The target is an antibiotic biosynthesis monooxygenase from Gammaproteobacteria.

Target sequence: MFIVTVVFEIKPEKLQNFMTEMLLQADNSLLLEPDCHQFDVCQETDEPNRVFLYEVYSNEPAFQVHLASEHFATFSAHTHEWINEKTVNTWLRS

Starting nanobody (VHH), numbered sequentially along the chain: QVQLVESGGGSVQAGGSLRLSCAASGTISDLYAVGWFRQAPGKEREGVAALRVKSGSTYYADSVKGRFTVSLDNAKNTVYLQMNSLKPEDTALYYCAAVSYPVTSPNVFLGFDYWGQGTQVTVSA

Co-folded model of the target and the binder:
């Protein structure tokens, strides 16, 4: 399994709007990508503007399909102005 | 919102050169990073070259180091990819990409949000 973790730093005044779009993107990935197996959206307990994603794909090519998807492009277009920064890491599940 | 339009693709014989251009609708100096990607038939899209806008730092895939140069012209609001010593294996659809906020990752080619529609490069033997 190919694992992707993302941490977003979101503008406080846009947090609710971002969470709406992020949860929709999570649902779209699970429904529309056969090789996306898990997509968790979490908020840090004391800093809700820090949003953590835990994403599980069959392999790295499946993650490339996600990045090329129309729903990912739509999410990016809607949310880019609300993001202060993003950290992305990739992992192989032993 | 940033829109990206590539141009300068075409057909060339091995050993030749091409320069790709990427026109941006927003101000390039406001971007965090810009880059070039390519996708050959039956292969995954791969990172080719990237540039950090503020620092001017450049990054290249091993397969193109010494042959390709990414550059930025703020006055023309344009990103370039100079491709020299072209090989048949460089044949691909080439995409310009950008991101407007800081991204941290172990792979410089991760985290791009905006994508052009691509320009075809064909290198014949």
């Amino acid at each position: 399994m190919f694992i992707v973790t993302v941490v977003f730093e979101i503008k406080p005044e846009k947090l609710q709007n971002f969470m709406t779009e992020m949860l929709l993107q999570a649902d779209n990935s699970l429904l529309l990508e056969p090789d996306c197996h898990q997509f968790d959206v979490c908020q840090e307990t004391d800093e809700p503007n820090r949003v953590f994603l835990y994403e599980v794909y069959s392999n790295e090519p499946a993650f490339q399909v996600h990045l090329a998807s129309e729903h990912f492009a739509t999410f990016s277009a809607h949310t880019h102005e609300w993001i202060n920064e993003k950290t992305v890491n990739t992992w192989l599940r032993s | 919102q940033v829109q990206l339009v590539e141009s300068g693709g075409g057909s060339v014989q091995a050993g030749g050169s091409l320069r790709l251009s990427c026109a941006a609708s927003g101000t390039i100096s406001d971007l965090y990073a810009v880059g070039w990607f390519r996708q050959a038939p039956g292969k995954e899209r791969e990172g080719v070259a990237a540039l950090r806008v503020k620092s001017g730092s450049t990054y290249y895939a091993d397969s193109v180091k010494g042959r390709f140069t990414v550059s930025l012209d703020n006055a023309k609001n344009t990103v370039y990819l100079q491709m020299n010593s072209l090989k048949p294996e460089d044949t691909a659809l080439y995409y310009c990409a950008a991101v407007s906020y800081p991204v941290t990752s172990p792979n410089v080619f991760l985290g791009f949000d905006y994508w052009g529609q691509g320009t075809q490069v064909t290198v014949s033997a």

All structures and effects described here come from computation, and none has been measured experimentally.

## Mutant 1: Y101F and G111A

With Y101F and G111A, both in CDR3, the predicted hold of the binder on the target is essentially unchanged, and the starting design remains the template. Binder Tyr101 lies against target Ile83, Glu85 and Lys86 and hydrogen-bonds to Lys86. Phenylalanine, lacking the hydroxyl, loses that bond and rests against His80, Ile83 and Lys86. Binder Gly111 only grazes Lys86, and alanine makes no lasting contact. The salt bridge from binder Asp113 to Lys86 also disappears, but new contacts, including those of binder Arg45 with target Leu67 and Ala68, may compensate.

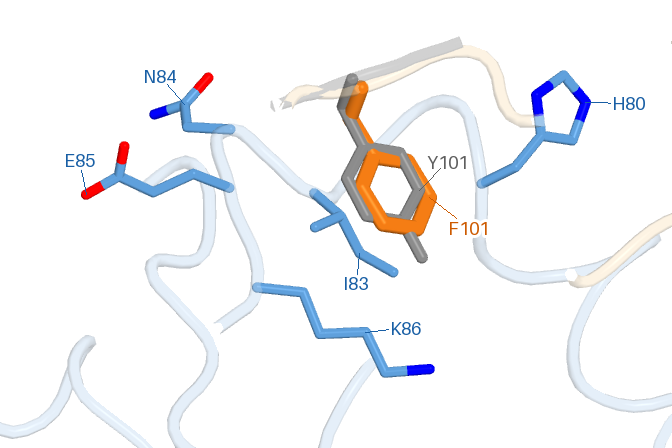
Y101F near target His80 and Ile83 to Lys86, with the old side chain in gray, the new one in orange and target residues in blue. Each close-up shows one of several predicted models, with close polar atoms joined by dashes; the discussion ignores those that don't recur across predictions.

## Mutant 2: D113A

D113A in the binder likely gives binding on par with the template, and the edit is not kept. Asp113, in CDR3, touches target Ser76 and forms a salt bridge with Lys86, whereas alanine is uncharged and scarcely reaches Ser76. Binder Tyr101 loses its hydrogen bond to Lys86 but gains contact with target His80. The salt bridge appears dispensable in this template.

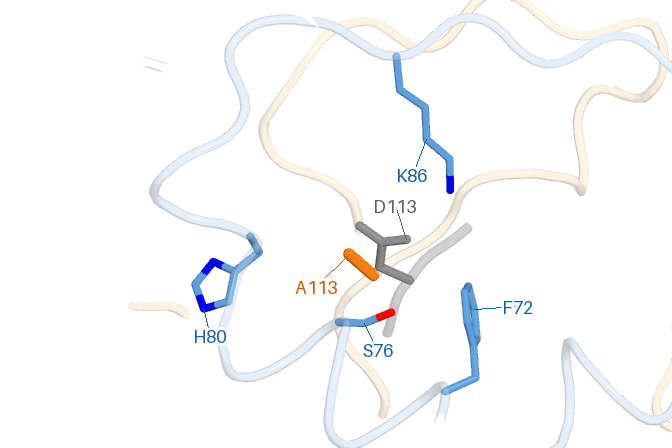
D113A with target Phe72, Ser76, His80 and Lys86.

## Mutant 3: Y114H

Predicted binding by the Y114H mutant resembles that of the template, which stays in place. Binder Tyr114, in CDR3, leans on and hydrogen-bonds to His80 in a target helix. The smaller histidine ring keeps the contact without the bond, while binder Ser100 picks up a hydrogen bond to His80 and the Asp113 salt bridge is lost. A ring at position 114 may matter more than the tyrosine hydroxyl.

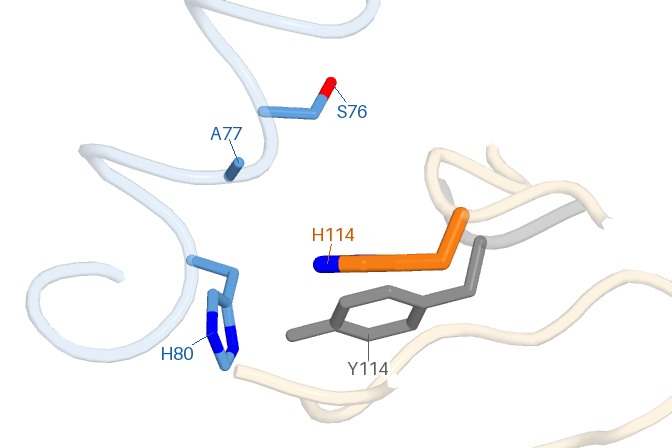
Y114H beside target Ser76, Ala77 and His80.

## Mutant 4: R52N

For the R52N mutant, the computed result is a gain in binding over the template. Neither arginine nor asparagine at this CDR2 position makes sustained contact with the target. The differences arise in CDR3, where binder Ser105 gains a hydrogen bond to the backbone of target Val88 and binder Leu110 settles against the same residue. Removing a long, charged side chain may let CDR3 sit differently, although this link is only an inference. The mutant becomes the template.

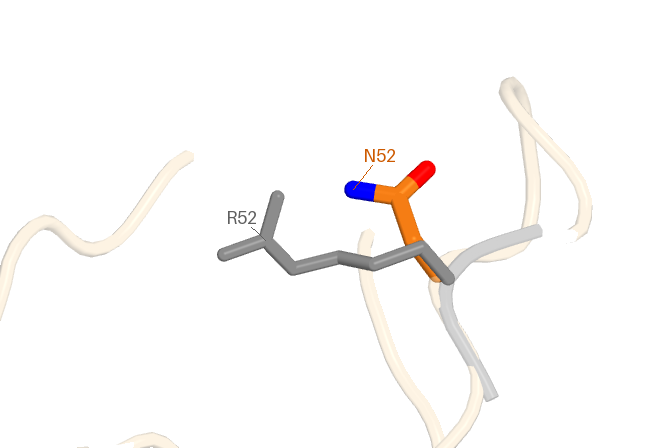
R52N, with no target residue near enough to be drawn.

## Mutant 5: Y101V and Y114P

With Y101V and Y114P, the predicted hold on the target loosens sharply, and both edits are discarded. In the template, binder Tyr101 spans target His80, Ile83, Glu85 and Lys86, and Tyr114 also engages His80. The mutant cannot be placed on the target reliably, so its contacts are unknown. Losing both aromatic rings around His80 is a plausible cause, as is the backbone restriction imposed by proline, but the two edits cannot be separated.

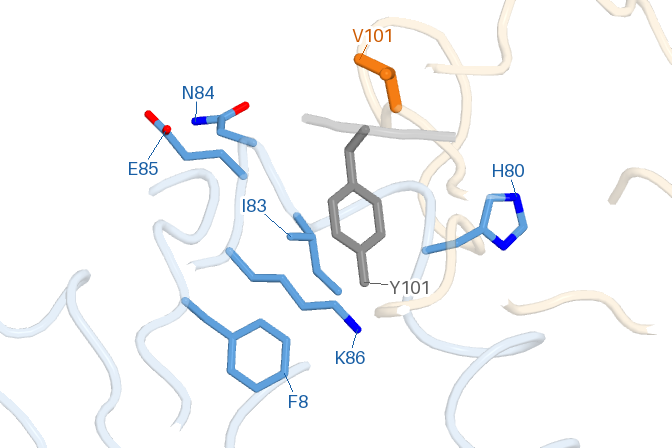
Y101V, laid onto the template's pose, with target Phe8, His80 and Ile83 to Lys86.

## Mutant 6: S100T and S105T

S100T and S105T in CDR3 likely leave the binder level with the template, and neither is carried forward. Each adds a methyl group while retaining a hydroxyl. Thr100, like serine, only brushes target His80, and Thr105 preserves the hydrogen bond to the Val88 backbone but lies less closely against that residue. Binder Leu110 gains contact with target Thr90, and binder Tyr114 with Ser76, while binder Pro102 parts from Glu85.

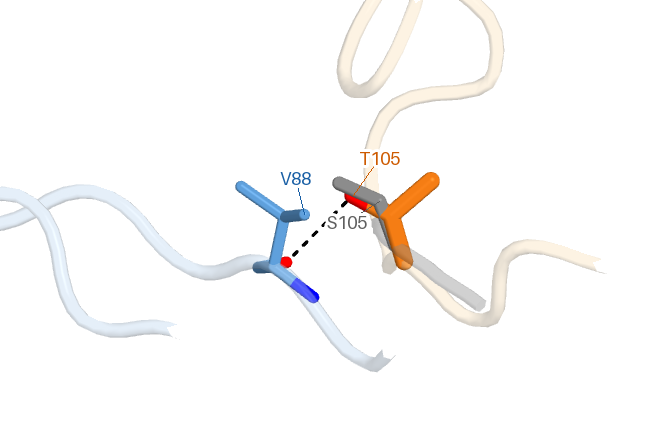
S105T next to target Val88.

## Mutant 7: S100P

Predicted binding by the S100P mutant surpasses that of the template, and the edit is kept. Where binder Ser100 hardly meets target His80, the proline ring rests against it. Proline also restricts the backbone and may hold CDR3 in a suitable shape. Binder Leu110 reaches target Thr90 and binder Tyr114 reaches Ser76, but these contacts also arise in mutant 6 without benefit. The proline's own contact or rigidity is therefore the likelier explanation.

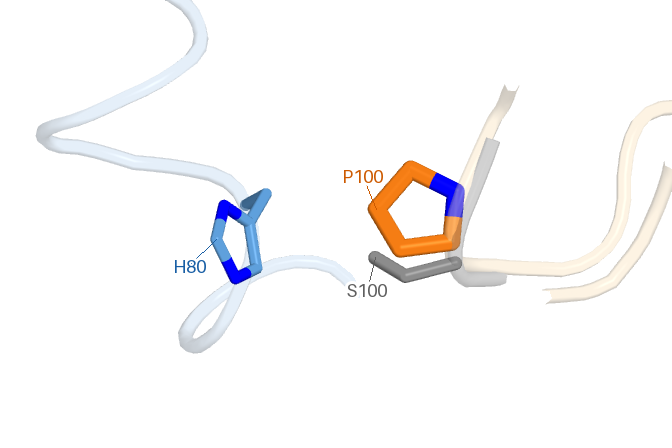
S100P next to target His80.

## Mutant 8: V103F

Binding of the V103F mutant is computed to show a large loss relative to the template, and the edit is dropped. Valine and phenylalanine at this CDR3 position both contact target Lys86. However, binder Tyr101 loses its hydrogen bond to Lys86, and binder Leu110 separates from target Thr90. Position 103 lies between residues whose backbones pair with the target strand, so a bulky ring may disturb the fit. Valine's branched shape also suits an extended backbone.

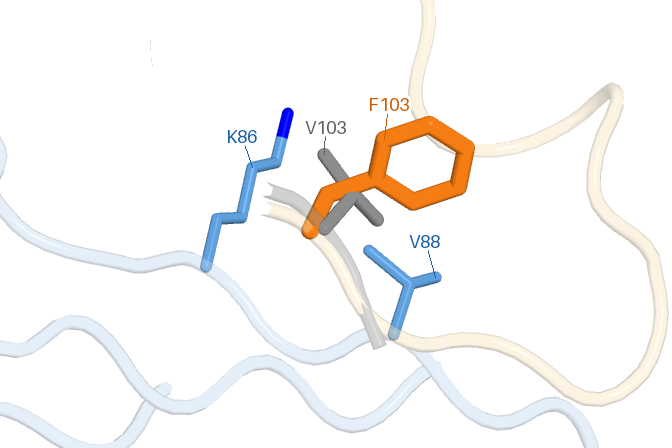
V103F with target Lys86 and Val88.

## Mutant 9: D113I

With D113I, the modelled hold on the target loosens, and the template is retained. Isoleucine trades the salt bridge to target Lys86 for contact with Ser76 and His80, and binder Tyr101 loses contact with target Glu85. Alanine is tolerated here in the starting design, so the missing charge may not be the whole explanation. A larger, branched hydrophobic group may fit this polar site poorly, or the salt bridge may count for more in the present template.

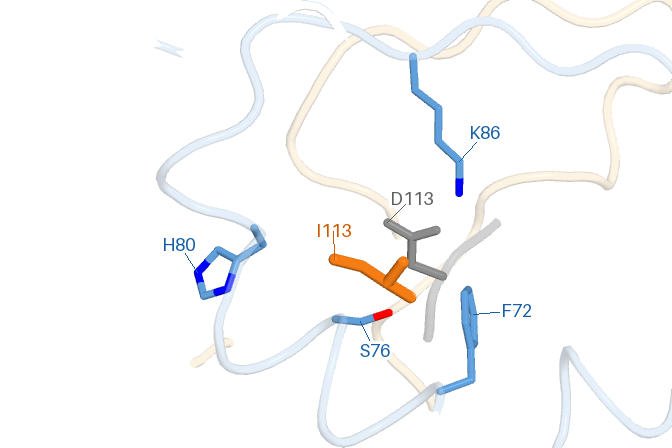
D113I with target Phe72, Ser76, His80 and Lys86.

## Mutant 10: L110V and Y114F

L110V and Y114F in CDR3 likely make a better binder than the template, and both are carried forward. Binder Leu110 touches target Thr90, whereas the shorter valine lies against Val88. Phe114 retains the tyrosine's contacts with target Ser76, Ala77 and His80 but gives up its hydrogen bonds to His80 and the Ser76 backbone. Nonpolar fit seems sufficient on this helix, although the gain cannot be assigned to either edit alone.

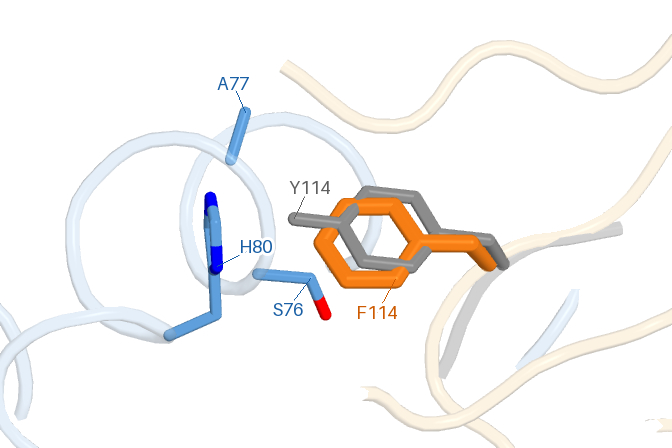
Y114F beside target Ser76, Ala77 and His80.

## Mutant 11: T104S and G111E

Predicted binding by the mutant carrying T104S and G111E trails far behind that of the template, and neither edit is kept. Binder Ser104 maintains the backbone hydrogen bonds to target Lys86 and Val88 but, without threonine's methyl group, loses contact with Thr87. In this template, binder Gly111 makes a backbone hydrogen bond to Lys86. Glutamate loses it and only skims the lysine, despite their opposite charges. Either the missing methyl or the replacement of a small, flexible glycine could be responsible.

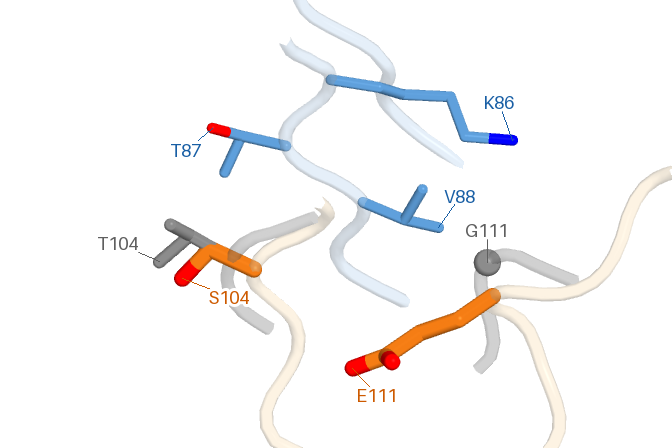
T104S and G111E along target Lys86, Thr87 and Val88.

## Mutant 12: Y101S

For the Y101S mutant, the predicted result is a loss of binding relative to the template, so the edit is set aside. Binder Ser101 touches Ile83, in a target loop, and hydrogen-bonds to its backbone, but is too short to reach His80, Glu85 or Lys86. The new bond apparently cannot replace the broad surface covered by the tyrosine ring.

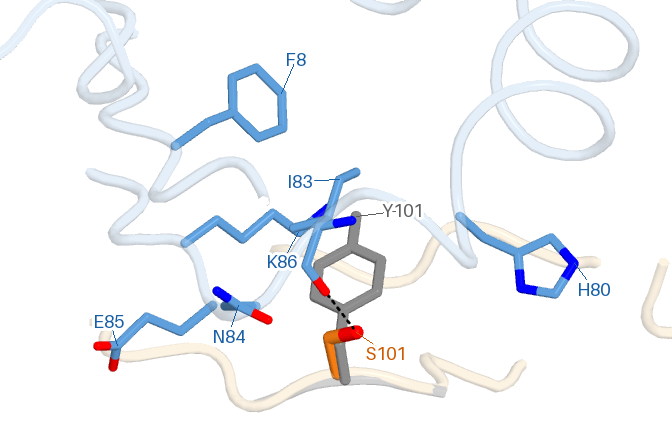
Y101S with target Phe8, His80 and Ile83 to Lys86.

## Mutant 13: V103I and S105R

With V103I and S105R, the predicted hold on the target loosens greatly, and the template stands. Binder Ile103 still contacts target Lys86. Arg105 loses serine's hydrogen bond to the Val88 backbone and makes only glancing contact there, while binder Pro102 parts from target Glu85. A long, charged side chain seems ill suited to replace a short hydroxyl beside the strand. Extra bulk at position 103 may also contribute, given the result for V103F.

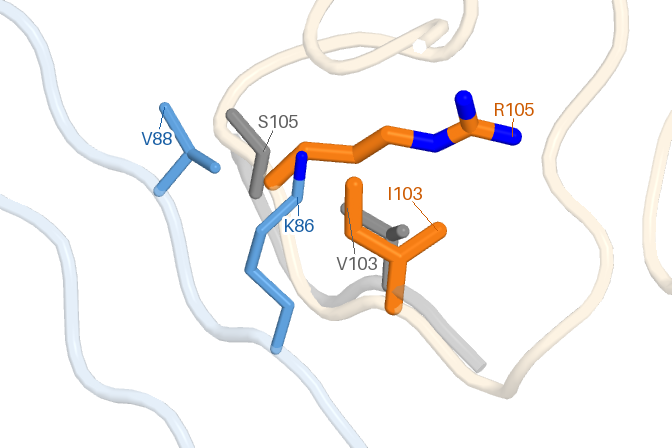
V103I and S105R with target Lys86 and Val88.

## Mutant 14: Y101G

Y101G likely makes a poorer binder than the template and is not adopted. Glycine keeps none of the tyrosine's contacts with target His80, Ile83, Glu85 and Lys86, and it adds flexibility to CDR3. Together with Y101S, this suggests that the position needs a substantial side chain.

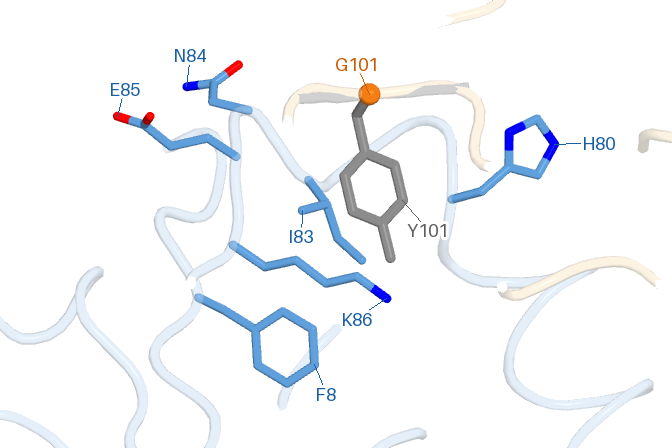
Y101G with target Phe8, His80 and Ile83 to Lys86.

## Mutant 15: Y101F

Computed binding by the Y101F mutant is similar to that of the template, which keeps its tyrosine. Binder Phe101 covers the same target residues, His80, Ile83, Glu85 and Lys86, but cannot hydrogen-bond to Lys86. Binder Asp113 gains contact with target Phe72. Set against the serine and glycine mutants, this single edit indicates that the ring supplies most of the position's value.

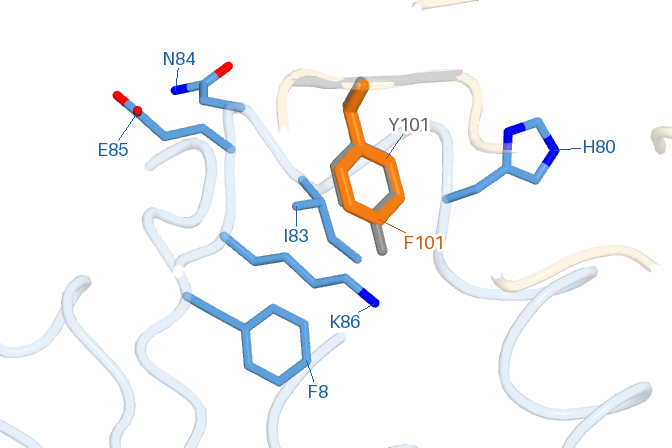
Y101F with target Phe8, His80 and Ile83 to Lys86.

## Mutant 16: P102N

The P102N mutant shows a loss in predicted binding relative to the template, and proline is retained. Binder Asn102 keeps both the contact with target Glu85 and the backbone hydrogen bond with Lys86, so the contacts do not explain the result. Proline may help by holding the backbone in a shape ready to pair with the target strand.

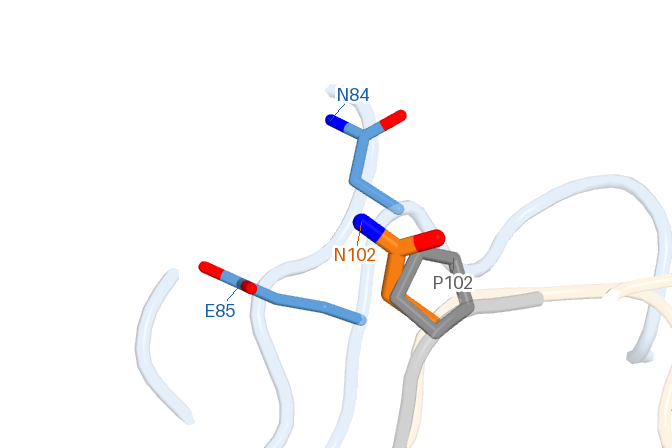
P102N beside target Asn84 and Glu85.

## Mutant 17: S105A and D113S

With S105A and D113S, the expected hold on the target loosens, and both edits are dropped. Binder Ala105 has no hydroxyl and loses the hydrogen bond to the target Val88 backbone. Binder Ser113 keeps a backbone hydrogen bond to target Ser76 but replaces the Lys86 salt bridge with an ordinary hydrogen bond. Binder Tyr101 also loses contact with target Glu85. Either weakened polar interaction could account for the decline.

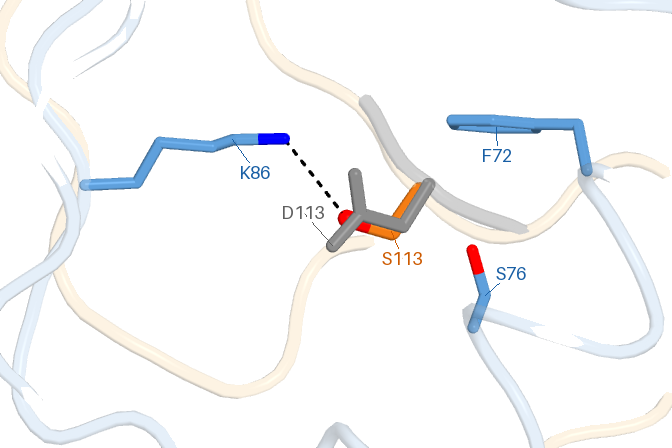
D113S with target Phe72, Ser76 and Lys86.

## Mutant 18: F114I

F114I likely makes a much poorer binder than the template and is not kept. Binder Phe114 extends across target Ser76, Ala77 and His80, whereas isoleucine contacts only His80. Histidine and tyrosine both serve here in earlier designs, so a flat ring appears to suit this helix better than a branched aliphatic group.

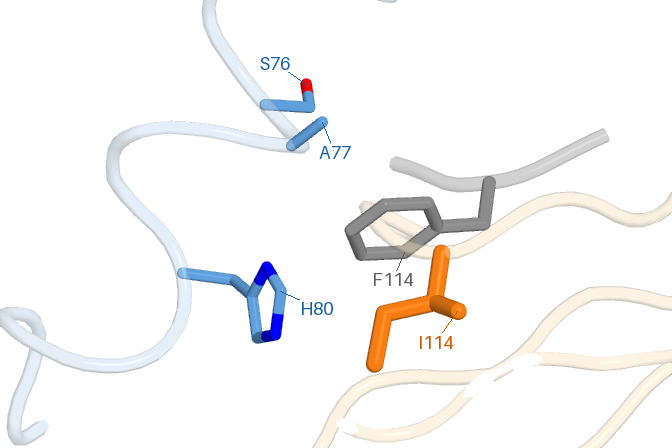
F114I beside target Ser76, Ala77 and His80.

## Final design

The best design is mutant 10, which carries R52N, S100P, L110V and Y114F. It is predicted to bind far better than the starting nanobody, and its interface is modelled with confidence.

Final sequence: QVQLVESGGGSVQAGGSLRLSCAASGTISDLYAVGWFRQAPGKEREGVAALNVKSGSTYYADSVKGRFTVSLDNAKNTVYLQMNSLKPEDTALYYCAAVPYPVTSPNVFVGFDFWGQGTQVTVSA

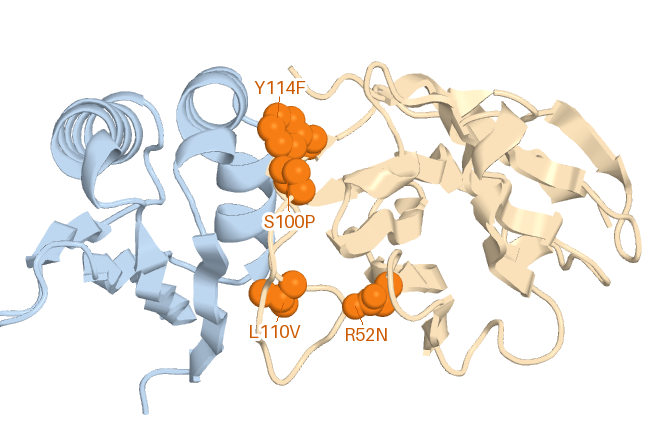
The whole final complex, with the target in pale blue, the binder in pale orange and the side chains that differ from the start as orange spheres.

## What the target wants from a binder

The predictions favor a CDR3 that pairs with the target strand at Lys86 and Val88 while covering the helix from Ser76 to His80. Along the strand, binder Pro102 and Thr104 supply backbone hydrogen bonds, with a compact valine at 103 and a small hydroxyl side chain at 105. Val110 and Gly111 add contacts with target Val88 and Lys86, although neither is tested in isolation.

Around target His80, the predictions favor proline at binder position 100 and aromatic rings at 101 and 114, where tyrosine hydroxyls appear optional. Aspartate at 113 complements target Lys86, though alanine is tolerated in the starting design. Away from the interface, asparagine is preferred to arginine at 52.

The changes to avoid are small side chains at 101, loss of the proline at 102, a bulky ring at 103, and isoleucine at 113 or 114. Serine at 104, arginine or alanine at 105, glutamate at 111 and serine at 113 also warrant caution, although each is predicted to weaken binding only in combination with another edit, having never been tried alone.